# Mutations in a minibinder against the Actinomyces ascorbate-specific PTS system EIIA component

The site on the Actinomyces ascorbate-specific PTS system EIIA component poses a mixed chemical problem: hydrophobic side chains from helices, strands and loops lie beside histidines and charges of both signs. A binder must cover the nonpolar surface while leaving polar groups either paired or in water. All structures and binding effects described here come from computation, and none has been measured.

Target sequence: MAVLTLSTALPDTSFRLDVDATDWRDALRLAGEGLTASGAATPEYTEEMIAAVEEHGPYIVIAPGLALAHSRPSPAVLHTGMSWVRLTHPVDFGSPNDPVRHIIGLAAKDEREHLDVMAALARALSDPVARTELDRAPTPAALRALLDPNSTDTTTSTGLEEE

Starting minibinder, 88 residues: QEEEEEEEEEEEELERRLLKLVREVVESARRIRRRYAENEDVSEEERRALRERKLSKFDFLIALLRAHGFFSREALEKLIRLREEAAQ

Predicted starting complex, target first:
């Protein structure tokens, strides 16, 4: 279980913070660039992600303002890794959750690692209050900290049994 | 044969991990529900916000499962039912 860490899955080179995209395809290309820069996937994976959205619609927009850009496992995935794009101006994917400002890219080597990332995202970002902090995080380290289960509610470790 | 047995074992492990994630989300949502269901001093505005936070946890996981086309339709259906119950 402890093979994947946030520092290895989401290195600084995989972040594109406060950048512009002209449309959702451009946003996915930025997410794919982060995956390629960190060595997780080849450029072909970016085209696979775009094709999946073209074929299936904007299923990757999983919460207001947030998309999880991914495709099925493929030879284009070199190892499990992630990327993170934060846009200065959000884009529309055609989803009820539009407009999207945050795109998390995911290249997963197999289904188990895929599920592990999903679990981390659900634990960290399923609460809309937690998601409001994504816009303000100043650095890759700050964004990784928001995904770290040990940093969530750390101020409540002094005896609060409820959230 | 051996390849088929490995696929079945992987599916069972994925199912166990998925059910664990569902239980974690359910427990987190139940904790939020207890804050507003058992405390009459909570304002109407705070009650609405806590209910929305509770439901968002279910909706997030449901959207994740649908986006990834995960194998266990049973786990997704159970989560949808639990979400509907939580909305009452």
């Amino acid at each position: 279980m402890a093979v994947l860490t946030l520092s290895t899955a989401l290195p600084d080179t995989s972040f594109r913070l406060d950048v512009d995209a002209t449309d959702w395809r451009d946003a996915l290309r930025l997410a794919g660039e982060g995956l390629t820069a960190s060595g997780a996937a080849t450029p072909e994976y970016t085209e696979e992600m775009i094709a999946a959205v073209e074929e299936h619609g904007p299923y990757i927009v999983i919460a207001p303002g947030l998309a999880l850009a991914h495709s099925r496992p493929s030879p284009a995935v070199l190892h499990t890794g992630m990327s993170w794009v934060r846009l200065t101006h959000p884009v529309d994917f055609g989803s009820p959750n539009d407009p999207v400002r945050h795109i998390i890219g995911l290249a997963a080597k197999d289904e188990r690692e895929h599920l592990d990332v999903m679990a981390a995202l659900a634990r960290a970002l399923s609460d809309p209050v937690a998601r409001t902090e994504l816009d303000r995080a100043p650095t890759p380290a700050a964004l990784r900290a928001l995904l770290d289960p040990n940093s969530t509610d750390t101020t409540t470790s002094t005896g609060l049994e409820e959230e | 044969q051996e390849e088929e047995e490995e696929e079945e074992e992987e599916e069972e492990e994925l199912e166990r991990r998925l059910l664990k994630l569902v239980r974690e989300v359910v427990e987190s949502a139940r904790r939020i529900r207890r804050r507003y269901a058992e405390n009459e001093d909570v304002s109407e505005e705070e009650r609405r916000a806590l209910r929305e936070r509770k439901l968002s946890k279910f909706d997030f996981l449901i959207a994740l499962l649908r986006a990834h086309g995960f194998f266990s339709r049973e786990a997704l259906e159970k989560l949808i039912r639990l979400r509907e119950e939580a909305a009452q």

Each mutant is made from, and compared with, the baseline, meaning the best design so far. Mutations always refer to the binder.

## L14→K + L64→R

L14, in helix 1, rests against target E111 and R112. L64, in helix 2, meets target I62, M118 and A122.

The predicted effect on affinity is strongly detrimental, and the starting design remains the baseline. The mutant cannot be placed reliably on the target. Burying arginine among nonpolar residues is a plausible cause, although the lysine may contribute.

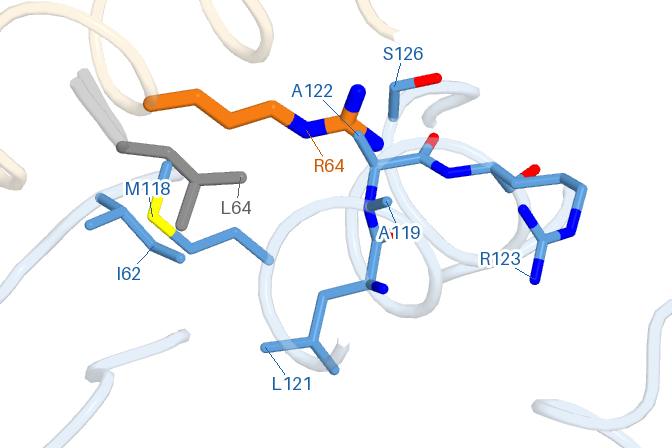
L64→R laid onto the baseline pose near target I62, M118 and A122, with the old side chain gray, the new one orange and target residues blue. Throughout, dashed lines are the polar contacts of just the one model drawn; the discussion ignores those that don't recur across predictions.

## R17→F + R53→K + K57→R

R17, in helix 1, forms a salt bridge with target D116 and touches L115 and the like-charged R112. In helix 2, R53 pairs with target D127 and lies against P128 and V129, while binder K57 meets target S126.

These mutations seem to hurt predicted binding greatly and are dropped. No dependable complex emerges. Phenylalanine cannot keep the salt bridge, and the other swaps preserve charge but change reach, so both pairings may suffer.

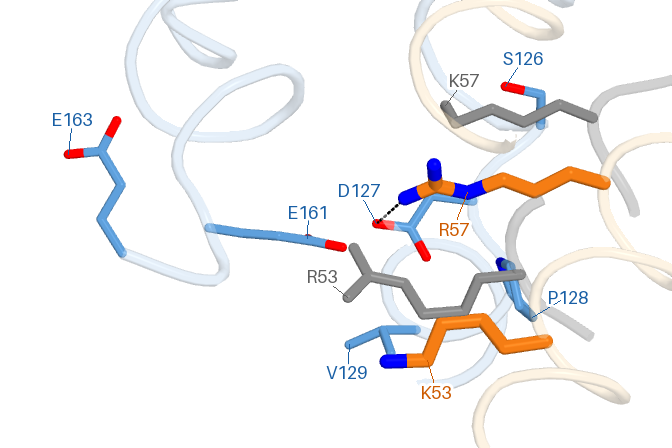
K57→R and R53→K near target S126, D127, P128 and V129.

## R17→Y + A63→E + A67→L

R17 bridges to target D116. In helix 2, binder A63 touches target I62, and A67 meets target Y59 while its backbone hydrogen-bonds to target H70.

The combination leaves a much weaker predicted binder and is set aside. The binder shifts: Y17 meets target A119, E63 stays against target I62, and L67 reaches target Y59, L68, H70 and M118. The lost salt bridge, a carboxylate beside isoleucine and the added bulk could each be responsible.

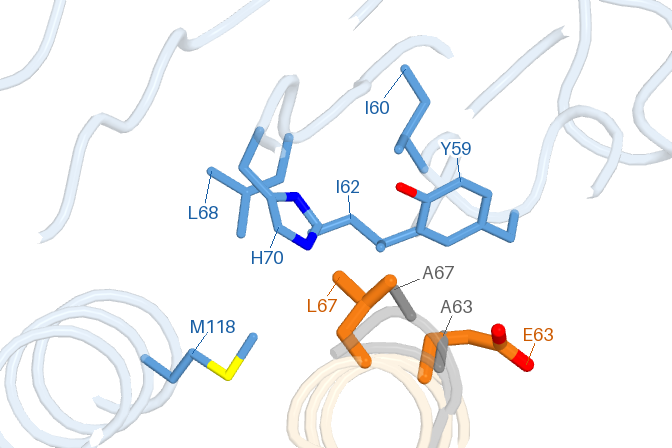
A67→L and A63→E near target Y59, I62, L68 and H70.

## R17→F + L21→R

Along helix 1, R17 contacts target R112, L115 and D116, and L21 covers target A119.

Under these mutations, the interface is expected to weaken, so the baseline stands. F17 keeps only target L115, R21 merely grazes target A119, and binder L14 loses target R112. Relief of the repulsion between arginines apparently does not repay the lost salt bridge and packing.

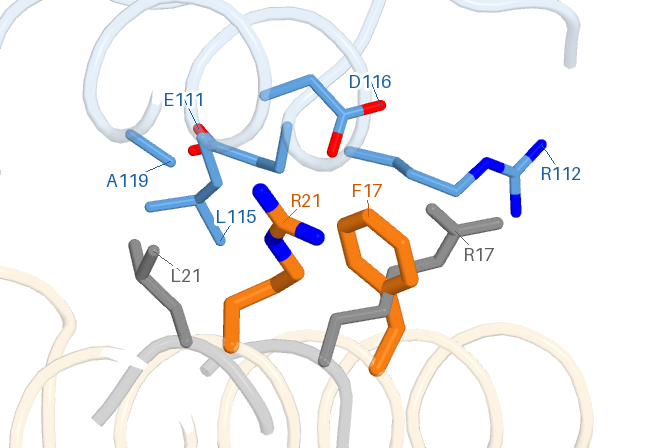
R17→F and L21→R near target L115, D116 and A119, with the old binder laid onto the new pose.

## L65→K + A67→I + H68→Y

In helix 2, L65 grazes target M118 and A67 meets target Y59 and H70. Binder H68 sits among target H70, H114 and M118, hydrogen-bonding to H114.

The computed effect on affinity is severely detrimental, and nothing is retained. The binding mode is unresolved. Larger side chains may crowd this region, and lysine may disturb nonpolar packing.

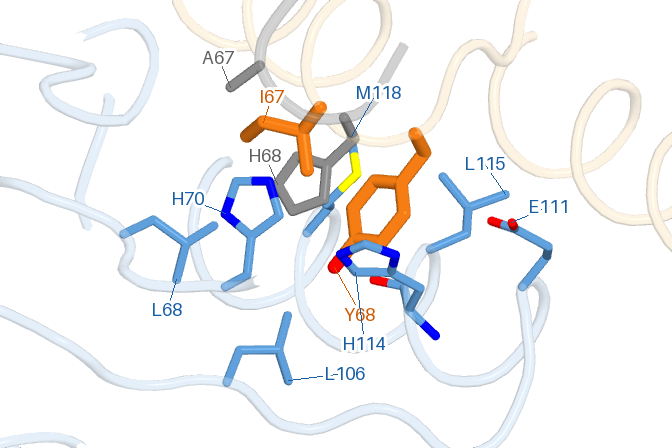
H68→Y and A67→I laid onto the baseline pose near target H70, H114 and M118.

## F60→Y + A67→S

F60, in helix 2, occupies a largely hydrophobic pocket of target I62, A63, L66, L121, A122, L125, S126 and R131. Binder A67 adjoins target Y59 and H70.

The pair appears to hurt modelled binding badly and is discarded. No trustworthy arrangement is found. Tyrosine's hydroxyl may be costly to bury, though its effect is not separated from serine's.

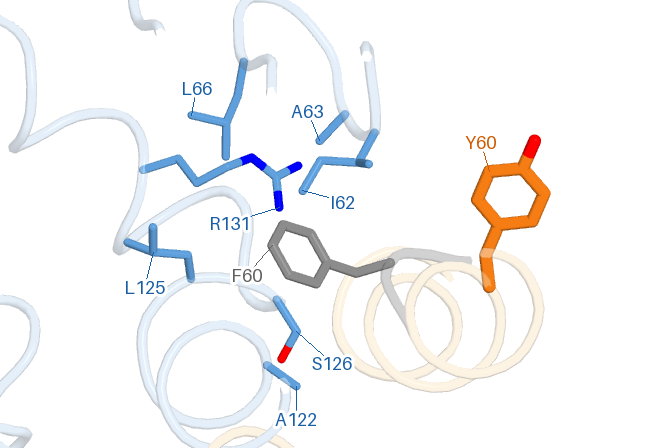
F60→Y laid onto the baseline pose near target I62, L66 and L125.

## L19→N + R35→A

L19 and R35 lie in helix 1, and neither contacts the target consistently.

These mutations yield a stronger predicted binder, which becomes the baseline. Neither new residue engages the target steadily, and binder K57 loses target S126. The contacts do not explain the gain.

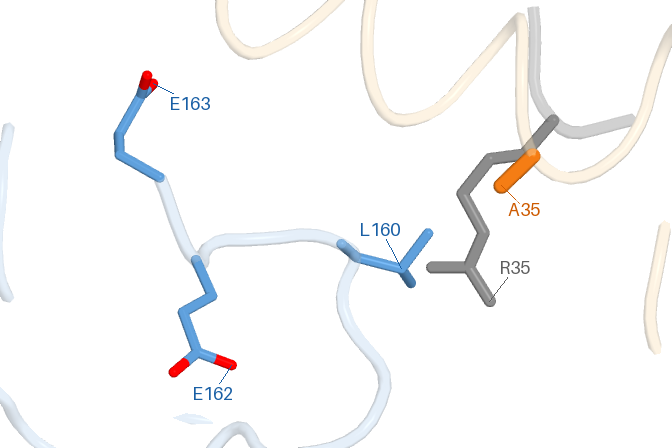
R35→A with target L160, E162 and E163.

## S28→N + A63→V

S28, in helix 1, has no lasting target contact, whereas binder A63 touches target I62.

The interface is predicted to become far weaker, and the baseline is unchanged. The mutant has no well-defined placement. Branched valine may not fit where alanine does, consistent with the earlier glutamate mutant, although neither substitution occurs alone.

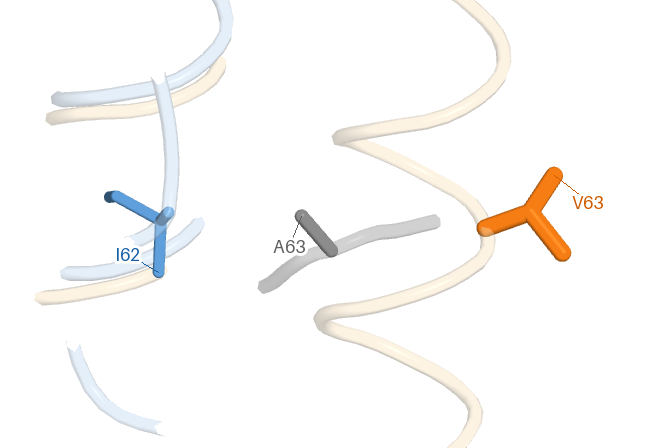
A63→V laid onto the baseline pose beside target I62.

## E10→L + A67→S + H68→Q

E10, in helix 1, forms a salt bridge with target R112, and A67 meets target Y59 and H70. Binder H68 now contacts target L68, H70, H114 and M118, hydrogen-bonding to both histidines.

The expected effect on affinity is beneficial, and all three mutations join the baseline. L10 lies against target R112, while binder R17 loses its unfavorable proximity to that arginine. S67 keeps target Y59 without the backbone hydrogen bond, and Q68 retains histidine's neighbors and the bond to target H114. Reduced repulsion or glutamine's flexibility may help, but no mutation can be credited individually.

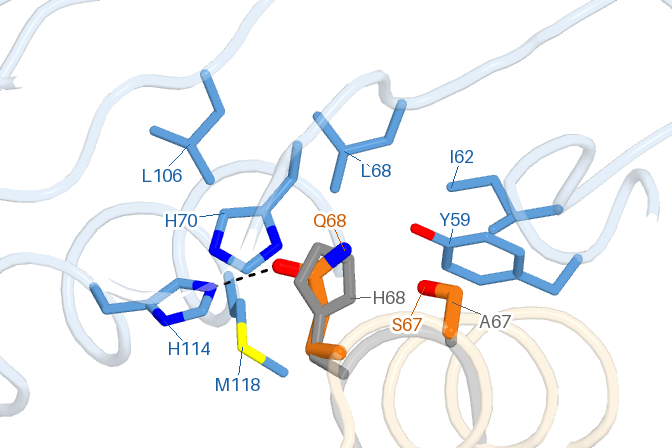
H68→Q and A67→S near target Y59, L68, H70, H114 and M118.

## Q68→H + L76→I

Q68 spans target L68, H70, H114 and M118. L76, in helix 3, has no steady partner on the target.

This pair seems to hurt predicted binding and is not kept. H68 hydrogen-bonds to target E111 but loses target L68 and H70 and the bond to H114. Binder L64 regains target I62 and A122, apparently without compensating.

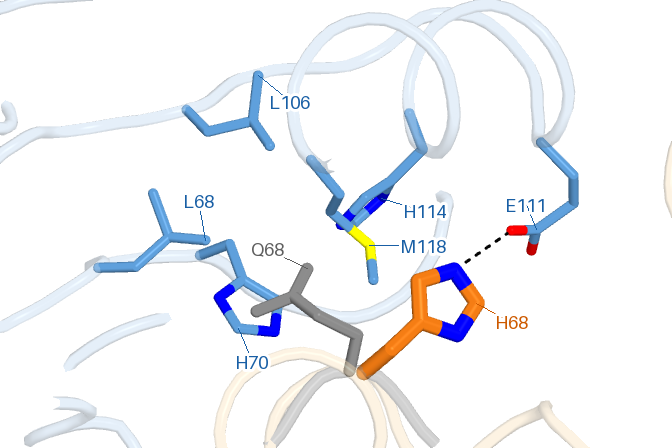
Q68→H near target L68, H70, E111 and H114.

## S56→N + F70→H

S56, in helix 2, hydrogen-bonds to the backbone of target S126 and touches P128. Binder F70, in a loop, rests against target E111 and H114.

The mutations leave a weaker predicted binder, and the baseline holds. N56 keeps only target P128, binder H70 makes no sustained contact, and F60 loses target L121. The missing hydrogen bond and reduced aromatic packing may both matter.

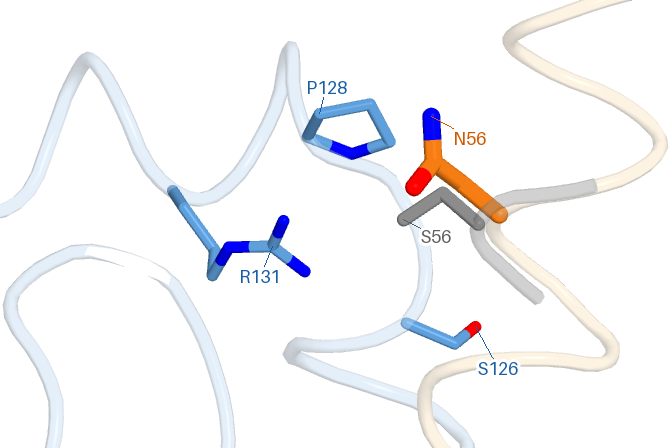
S56→N near target S126, P128 and R131.

## R53→N + F60→Y + F71→I

R53 pairs with target D127, F60 fills the hydrophobic pocket, and binder loop residue F71 lacks a regular target contact.

Under this combination, the modelled interface becomes much weaker, and the mutant is dropped. Its position on the target is uncertain. Losing a salt bridge and introducing a hydroxyl into the pocket are both plausible penalties.

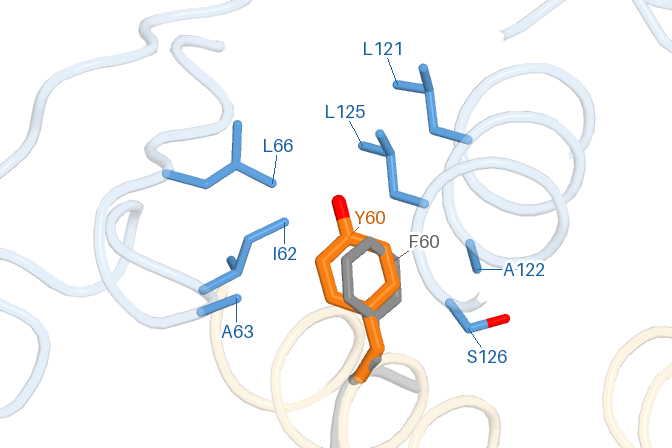
F60→Y near target I62, L66, L121 and L125.

## K57→M + F60→Y

K57 again touches target S126 in this baseline, beside the pocket holding binder F60.

The predicted effect on affinity is highly detrimental, and neither mutation is adopted. No reliable pose is obtained. This outcome accompanies tyrosine in every combination tried, suggesting that the pocket disfavors its hydroxyl, although F60→Y is never isolated.

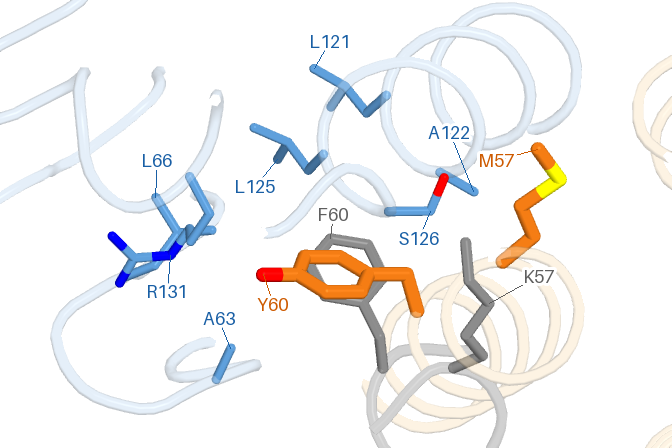
F60→Y and K57→M near target L66, L121, L125 and S126.

## R17→K + S56→G + Q68→H

R17 contacts target L115 and D116, S56 bonds to the backbone of target S126, and Q68 bonds to target H114.

Together these appear to hurt computed binding, so the baseline stays. K17 preserves arginine's contacts, but G56 loses the hydrogen bond and may loosen the helix. H68 still bonds to target H114 while losing target L68 and H70, another possible cost.

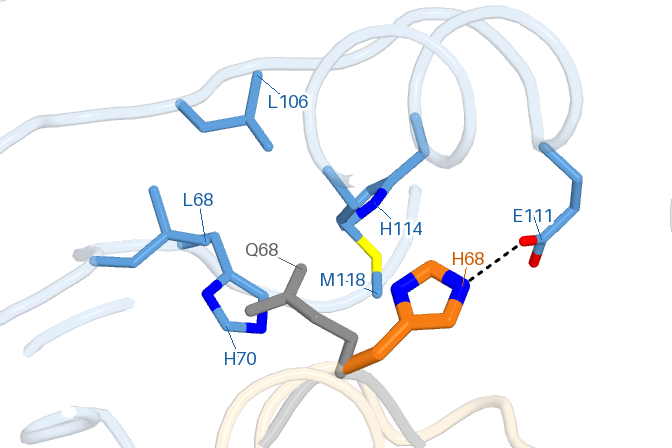
Q68→H near target L68, H70, H114 and M118.

## R17→K + I32→L + Q68→H

R17 pairs with target D116, and Q68 contacts target L68, H70, H114 and M118. I32, in helix 1, has no persistent target contact.

The mutant is predicted to be a weaker binder and is not carried forward. K17 keeps the salt bridge, H68 touches only target H114 and M118, and binder L10 loses target R112. Histidine's repeated loss of target L68 and H70 suggests that glutamine fits better in this background.

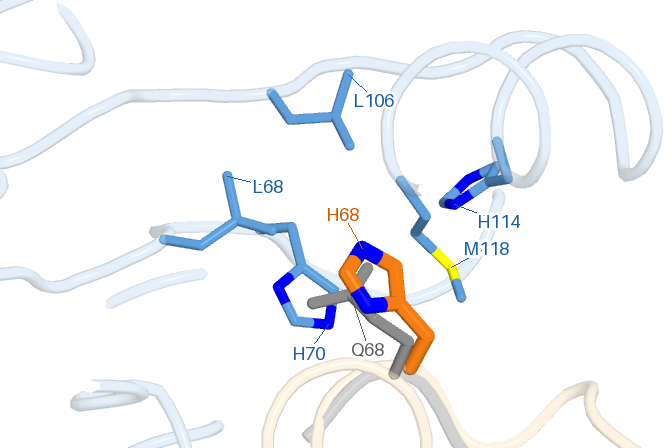
Q68→H with target L68, H70, L106, H114 and M118.

## The resulting design and the preferences of the site

The best design carries E10→L + L19→N + R35→A + A67→S + H68→Q. It is predicted to bind far better than the starting design, with a confidently modelled interface.

Final sequence: QEEEEEEEELEEELERRLNKLVREVVESARRIRRAYAENEDVSEEERRALRERKLSKFDFLIALLRSQGFFSREALEKLIRLREEAAQ

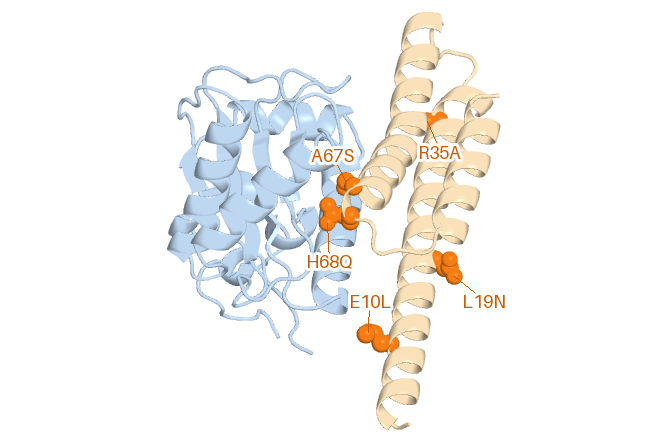
The whole final complex, with the target pale blue, the binder pale orange and side chains that differ from the start as orange spheres.

Because every mutant combines mutations, preferences at single positions are inferred. The predictions favor a nonpolar center on binder helix 2: phenylalanine at 60 in the pocket, a small alanine at 63 against target I62, and leucine at 64 against target M118. Nearby, they favor a small residue at binder position 67, glutamine at 68 beside the target histidines, and phenylalanine at 70.

Around this center, the favored design pairs R17 with target D116, R53 with target D127, E13 with target R112 and E24 with target R123. Binder S56 hydrogen-bonds to the target backbone, and leucines 10, 14 and 21 add packing. The predictions disfavor combinations that put tyrosine at 60, charge at 21, 63 or 64, or bulk at 63 or 67, as well as those that remove the salt bridges at 17 and 53 or the hydrogen bond at 56.